The target is a winged helix-turn-helix domain-containing protein.

Target sequence: MAHFKRLNEKPMVKLILEHLKNGKSITSIEANALWRCRSLSRRICDIEKLGYKVARDNREDVTGQTYTRYSLVADPS

Starting binder, a 73-residue minibinder: MDYEKFIEEIDSMSDEEFNRESRKFIRILKREYYYGPRIGHIGDILEDSRKNYSPELLKIIFIRLLEDLLENQ

Here is the predicted structure of the unmutated complex.
Amino acid sequence: MAHFKRLNEKPMVKLILEHLKNGKSITSIEANALWRCRSLSRRICDIEKLGYKVARDNREDVTGQTYTRYSLVADPS
Amino acid sequence: MDYEKFIEEIDSMSDEEFNRESRKFIRILKREYYYGPRIGHIGDILEDSRKNYSPELLKIIFIRLLEDLLENQ
Repeated sequence: MAHFKRLNEKPMVKLILEHLKNGKSITSIEANALWRCRSLSRRICDIEKLGYKVARDNREDVTGQTYTRYSLVADPS
Repeated sequence: MDYEKFIEEIDSMSDEEFNRESRKFIRILKREYYYGPRIGHIGDILEDSRKNYSPELLKIIFIRLLEDLLENQ
């Protein structure tokens, strides 16, 4: 065991980016459940600064509370 | 709401069984306005998530969110 394996060893940005690259979308509650991410919007901004394009799908639940579902956008050009 | 019993029931299911039953659990969460709009909010997100995740990943998300709700009782 030359290298310890830890669930959160990678930077949070890499964990989220790998998830998005695998074709999966994400919301803040899901990111918290998966990796205990406390600020998904900040991590998405970091991903965009790396050159990726992120789609934001703003949705509203039955109580009128809003949330955003993030996904990677295929490069349009 | 007895989140502990829901967690135990879900944990006893295979991933495929849970995927088939997940709509039932989502409906329960969406109708539990007694615990506040956060529970309904989670239900709406999980219904959307059913379309995007493998059964294994969806089950993990469900269990983790229910554990968070249990801790905040």

The site on the target spans a helical face (I29, E30, A33, L34), the flanking loop residues K24 and R36, and a hairpin running from R59 to R69. None of these binders was made or assayed, so all structures and binding effects are computed predictions. Each mutant was built on the current lead, the best design up to that point. Below, target residues are always labelled as such, and all others belong to the binder.

## Mutant 1: D44N/S49K

Both swaps lay in helix 3 of the starting design, which had no reliable pose from which to read contacts. Predicted binding was reduced. The mutant also lacked a reliable pose, leaving the result unexplained.

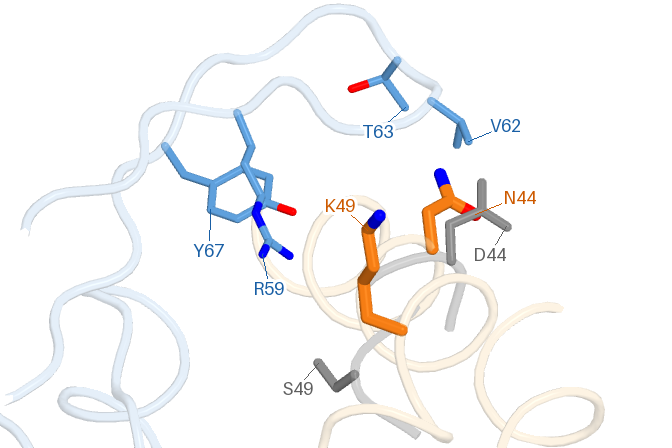
D44N/S49K near target R59, V62, T63 and Y67, with the old binder overlaid on the new pose (old side chains gray, new orange, target blue). Each close-up shows one of several predicted models, with close polar atoms joined by dashes; the discussion ignores those that don't recur across predictions.

## Mutant 2: H41N/R64N

H41, in the loop before helix 3, and R64, in helix 4, had no assignable contacts. Predicted binding improved, and this became the current lead. A defined pose emerged, with a backbone hydrogen bond between N41 and target Q65, while N64 rested against target A33 and hydrogen-bonded to its backbone. Compact amides may suit these close approaches, though neither swap was tested alone.

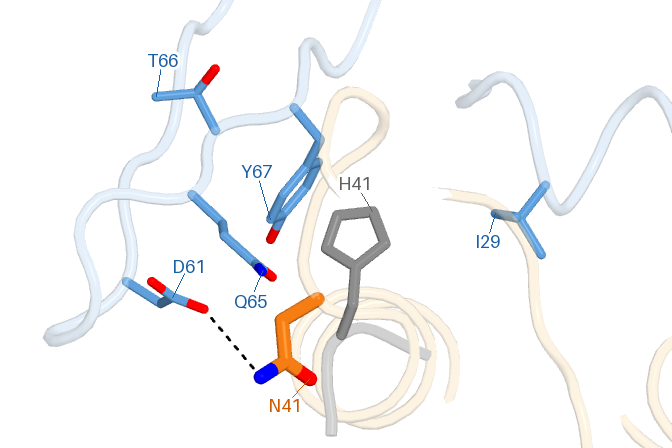
H41N with target I29, D61, Q65 and Y67.

## Mutant 3: D44N/I61P

D44 sat near the like-charged target D61, and I61 in helix 4 lay against target E30, A33 and L34. This was a far poorer predicted binder, with no dependable pose. Proline probably distorted the helix and removed packing, although D44N may have contributed.

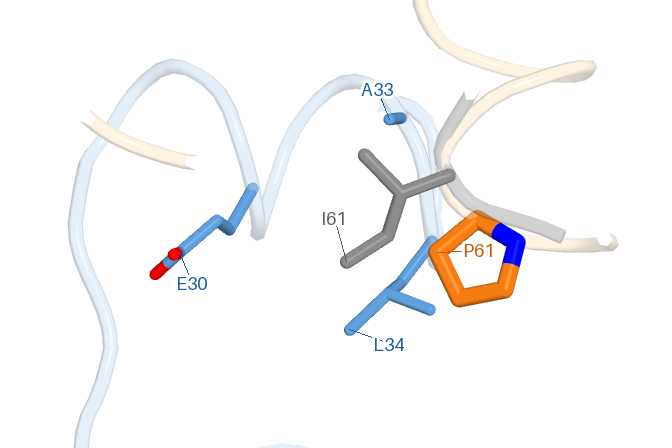
I61P overlaid on the earlier pose, with target E30, A33 and L34.

## Mutant 4: I42F

I42 in helix 3 contacted target I29. Phenylalanine was expected to reduce affinity, and the binder's placement became uncertain. The ring may have been too bulky for the space.

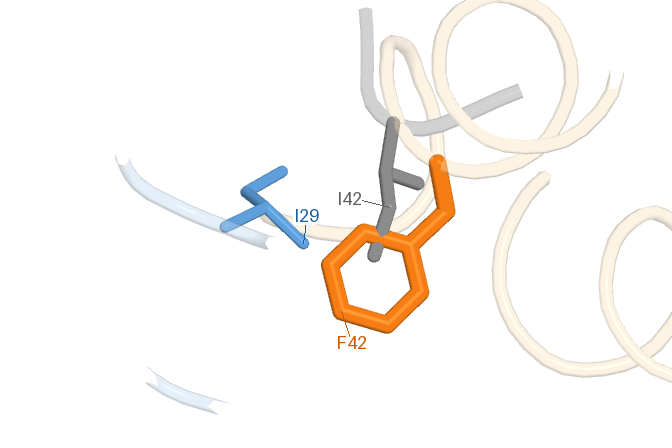
I42F beside target I29.

## Mutant 5: D44E/I61M

These swaps lengthened the acid near target D61 and replaced the branched side chain touching target E30, A33 and L34. Predicted binding was reduced, and no clear pose remained. Persistent charge repulsion or a looser fit by flexible methionine could have been responsible.

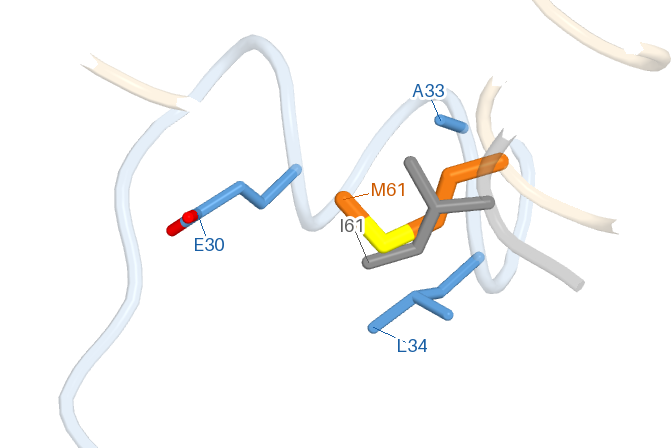
I61M with target E30, A33 and L34.

## Mutant 6: D48S

D48 in helix 3 formed salt bridges with target R59 and R69. The serine mutant was a poorer predicted binder and could not be placed reliably. Serine cannot form salt bridges, which may have mattered for holding this particular lead in place.

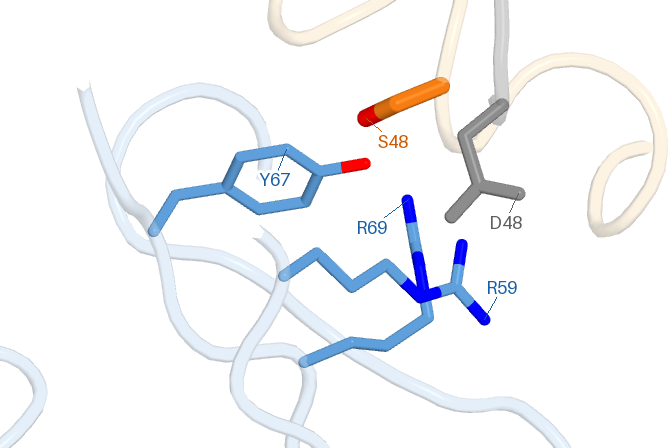
D48S overlaid on the earlier pose, with target R59, Y67 and R69.

## Mutant 7: S49T/N64T

S49 hydrogen-bonded to target E30, and N64 to the backbone of target A33. Predicted binding was essentially unchanged, so the current lead stayed. The threonines preserved those bonds, and T49 added packing against target E30. That gain may have been offset as I45 lost contact with target I29, and L57 with target L34.

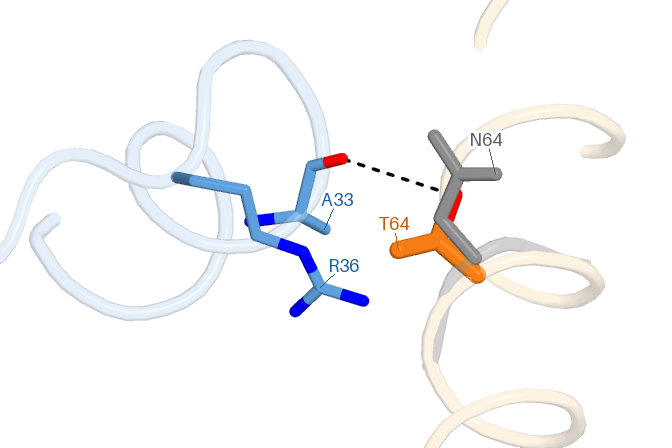
N64T with target A33 and R36.

## Mutant 8: Y33V/D48Y

Loop residue Y33 only grazed target N32, while D48 paired with target R59 and R69. Together the swaps reduced predicted binding and left the pose unresolved. A large ring at position 48 may have fitted badly, but its effect could not be separated from that of Y33V.

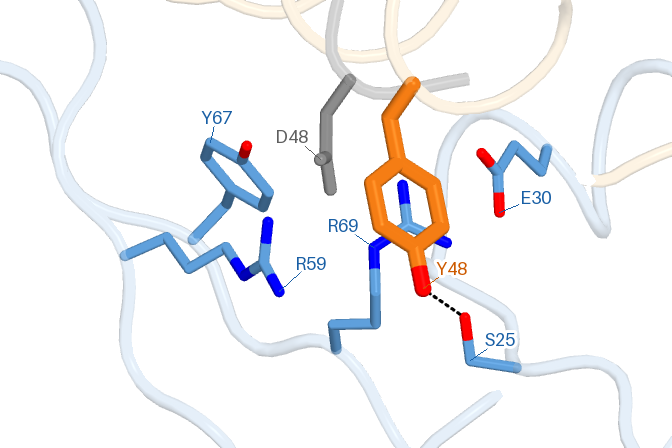
D48Y with target E30, R59, Y67 and R69.

## Mutant 9: Y35R/D48E

Loop residue Y35 leaned on target I29, and D48 was salt-bridged to target R59 and R69. Predicted affinity hardly moved, and neither swap was kept. E48 retained the bridges, added packing and hydrogen-bonded to target Y67, whereas R35 made no lasting contact. Gains and losses may have cancelled.

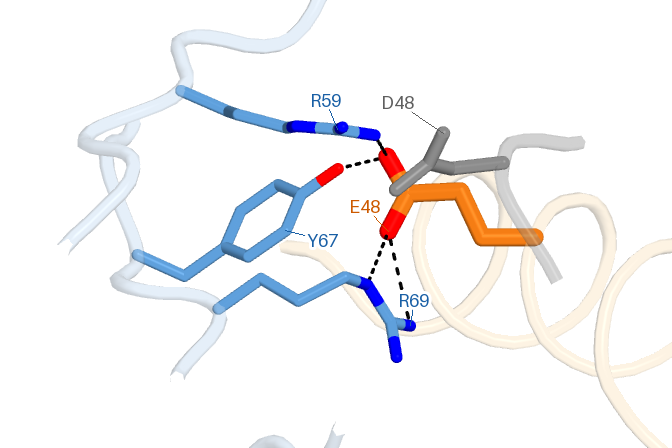
D48E with target R59, Y67 and R69.

## Mutant 10: Y35F

This swap removed the hydroxyl from the ring touching target I29. Predicted binding was about the same, and the current lead was retained. F35 had no stable contact, suggesting that this lead depended little on packing at that position.

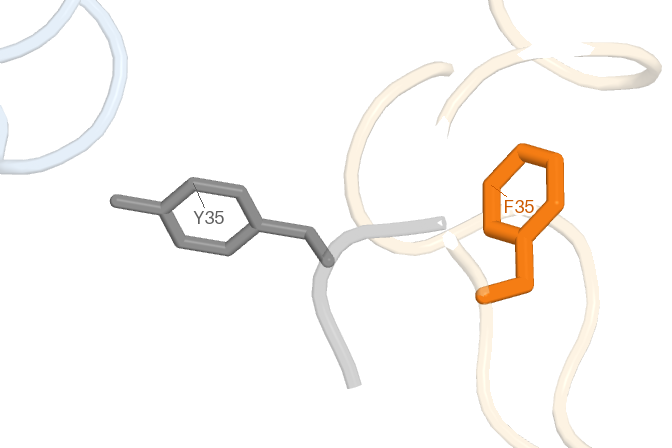
Y35F with the old binder overlaid on the new pose and no target residue near enough to draw.

## Mutant 11: I45W/S49Q

I45 in helix 3 nestled among target T27, I29 and Y67, and S49 hydrogen-bonded to target E30. Predicted binding was greatly reduced, with no credible pose. Both replacements were larger and may have kept the helix from seating.

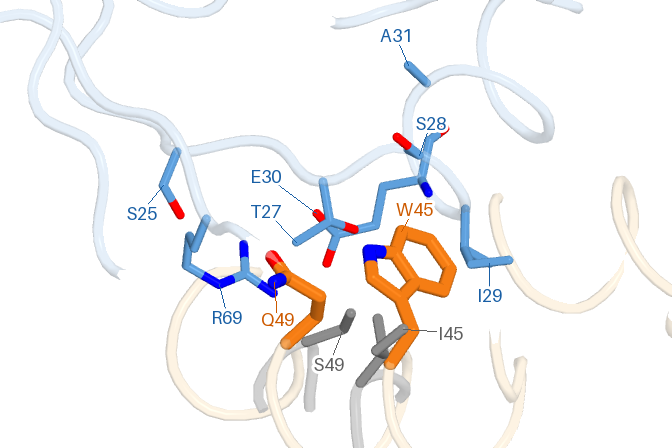
I45W/S49Q overlaid on the earlier pose, with target T27, I29, E30 and R69.

## Mutant 12: Y53L/L57E

Loop residue Y53 hydrogen-bonded to target H19, target E30 and the backbone of target S25. L57 in helix 4 touched target K24 and L34. The mutant was a better predicted binder and became the current lead.

E57 kept its packing partners and added a salt bridge to target K24, while L53 only brushed the surface. Elsewhere, I60 gained contact with target L34 and L65 left target I29. The new charge pair plausibly helped, though the swaps were not separated.

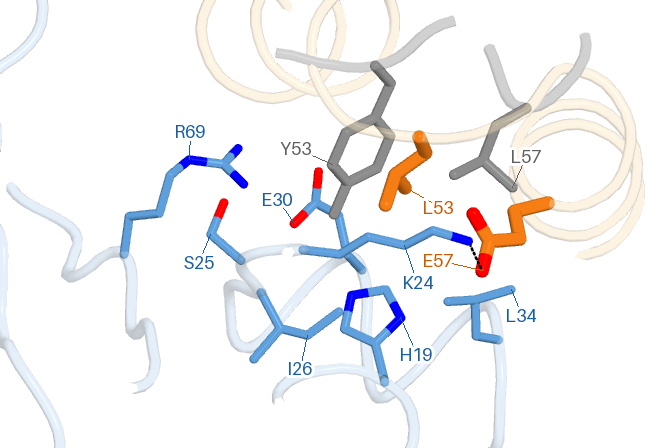
Y53L/L57E with target H19, K24, S25, E30 and L34.

## Mutant 13: D11W

D11 in helix 1 had no persistent contact with the target. Tryptophan reduced predicted binding. W11 made no steady contact either, and both Y35 and L65 gained packing against target I29, so the contacts did not explain the loss.

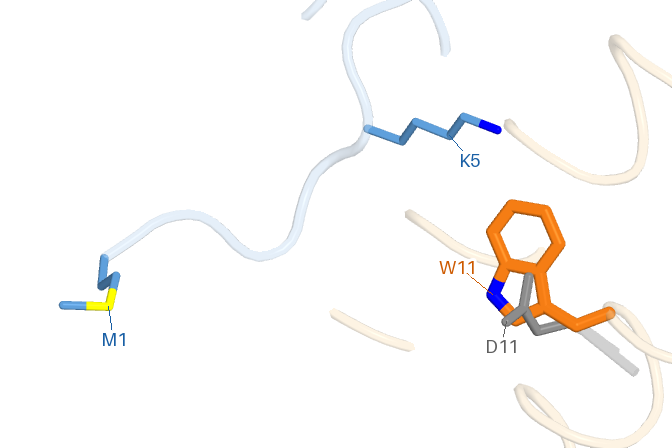
D11W with target M1 and K5.

## Mutant 14: D44E/I45A

D44 still lay near target D61, and I45 contacted target I29, E30 and Y67. The pair was expected to reduce affinity sharply, and no trustworthy pose remained. Alanine probably left a gap in the hydrophobic packing, but D44E may also have contributed.

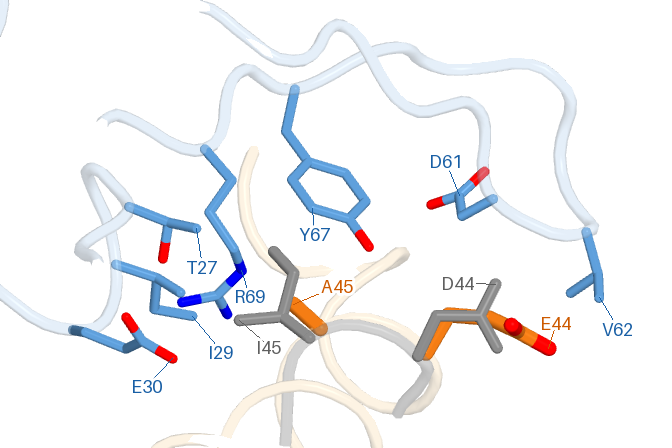
D44E/I45A with target I29, E30, D61 and Y67.

## Mutant 15: N41L/I63S

N41 made backbone hydrogen bonds with target D61 and Q65, while I63 in helix 4 had no regular target partner. Predicted binding was reduced. L41 lay against target Q65 and Y67 without those bonds, and S63 stayed out of contact. Asparagine may better support the loop's shape, or serine may have destabilized helix 4.

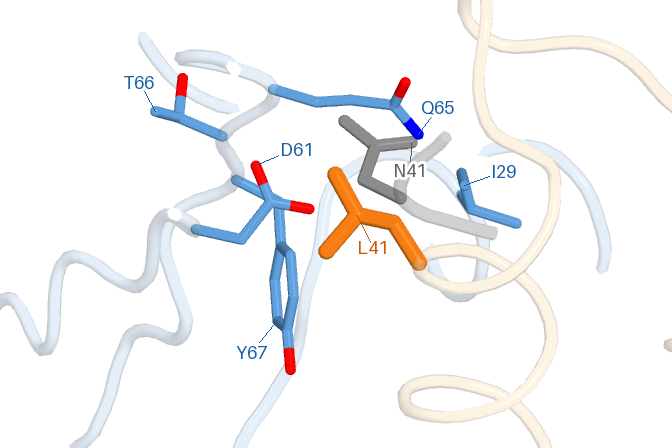
N41L with target I29, D61, Q65 and Y67.

## Mutant 16: I60L

I60 in helix 4 rested on target L34. Its isomer leucine gave a poorer predicted binder. L60 still reached target L34, but N41 lost its backbone hydrogen bond to target D61. The altered branching may have subtly changed how the binder sat.

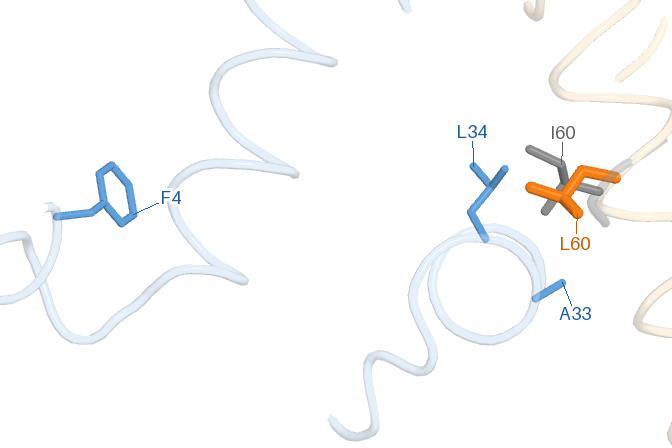
I60L with target F4, A33 and L34.

## Mutant 17: I45P/L65F

I45 touched target I29, E30 and Y67, and L65 in helix 4 touched target A33. Predicted binding was much reduced, and the pose shifted. P45 lost target E30, while F65 added target I29.

New contacts formed between D44 and the backbone of target V62, S49 and target E30, and N52 and target R69. However, N41 lost its backbone bond to target D61, and D68 its salt bridge to target R36. Distortion of helix 3 by proline was a likely cause, though the bulkier F65 may have shared in it.

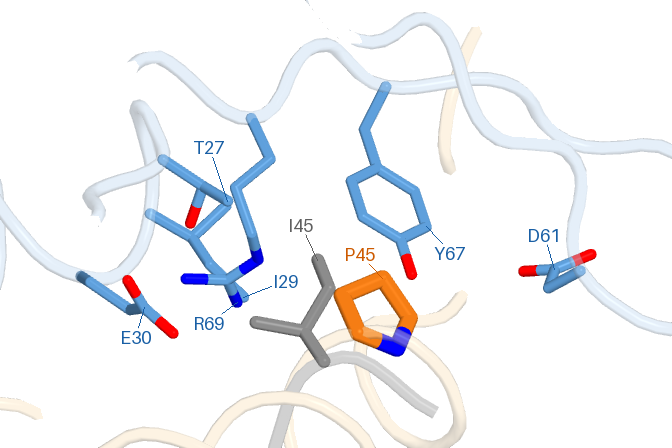
I45P with target T27, I29, E30 and Y67.

## Mutant 18: L53I/E57M

L53 skimmed target H19, K24, S25 and E30, while E57 paired with target K24 and touched target L34. The swaps were expected to reduce affinity. I53 settled against target E30, which I45 no longer contacted, and M57 kept only target L34. Losing the salt bridge was a plausible cause, consistent with mutant 12.

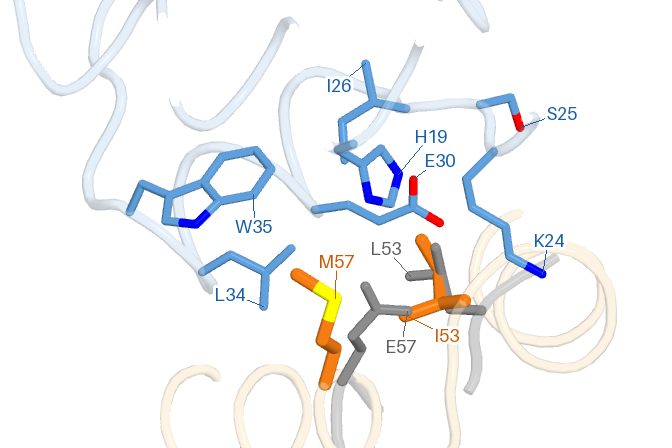
L53I/E57M with target H19, K24, E30 and L34.

## Mutant 19: D48S

In the current lead, which now carried Y53L/L57E, D48 formed salt bridges with target R59 and R69 and lay against the latter. Serine greatly improved predicted binding, and the swap was kept.

S48 made only glancing contact with target R69. Meanwhile, Y35 gained packing against target I29 and Q65 and a hydrogen bond to target D61, against which N41 no longer packed. The smaller residue may have let the binder settle differently on the hairpin. The same swap had reduced predicted binding in mutant 6, so its effect depended on the residues at positions 53 and 57.

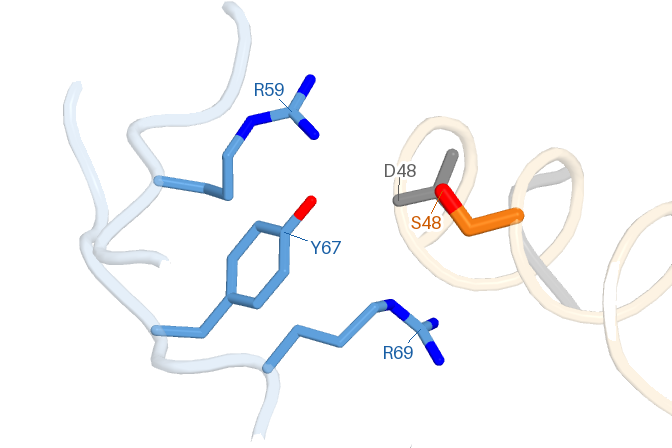
D48S with target R59, Y67 and R69.

## The final design

Mutant 19 was the best design overall, carrying H41N/D48S/Y53L/L57E/R64N. It was a far better predicted binder than the start and had a confidently modelled interface.

Final sequence: MDYEKFIEEIDSMSDEEFNRESRKFIRILKREYYYGPRIGNIGDILESSRKNLSPEELKIIFINLLEDLLENQ

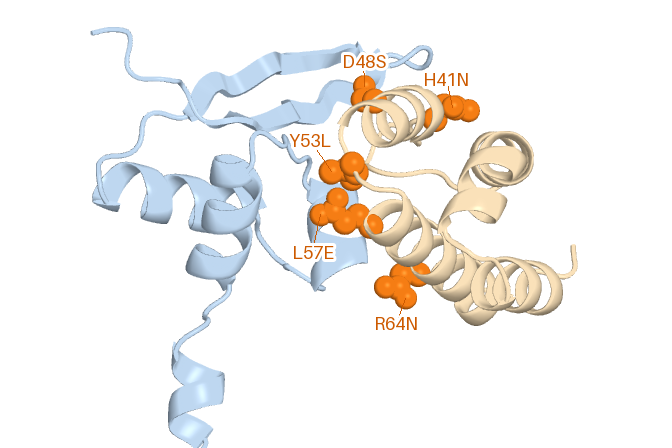
The final complex, with the target pale blue, the binder pale orange and side chains that differ from the start as orange spheres.

## What the predictions favored

The predictions favored medium-sized aliphatic side chains at the center of the interface. In the final design, I45 lay against target E30 and Y67, while I60, I61 and L65 covered the patch around target A33 and L34.

Complementary charges lined the edges, pairing E57 with target K24, D68 with target R36, and D44 with target R59. D44 also hydrogen-bonded to target Y67. Small polar residues suited the close approaches, with S49 bonding to target E30 and N64 to the backbone of target A33, and threonine was tolerated at both. The binder's loop held the hairpin through Y35 and through backbone hydrogen bonds linking R38 to target Q65 and N41 to target D61.

The predictions disfavored I42F, I60L and D11W individually. They also disfavored every pair that put proline in an interface helix or replaced D44, I45 or I61, although no single swap was isolated in those pairs. Serine was favored at position 48 only with L53 and E57 present, so a rejected swap can be worth retrying once the surrounding interface has changed.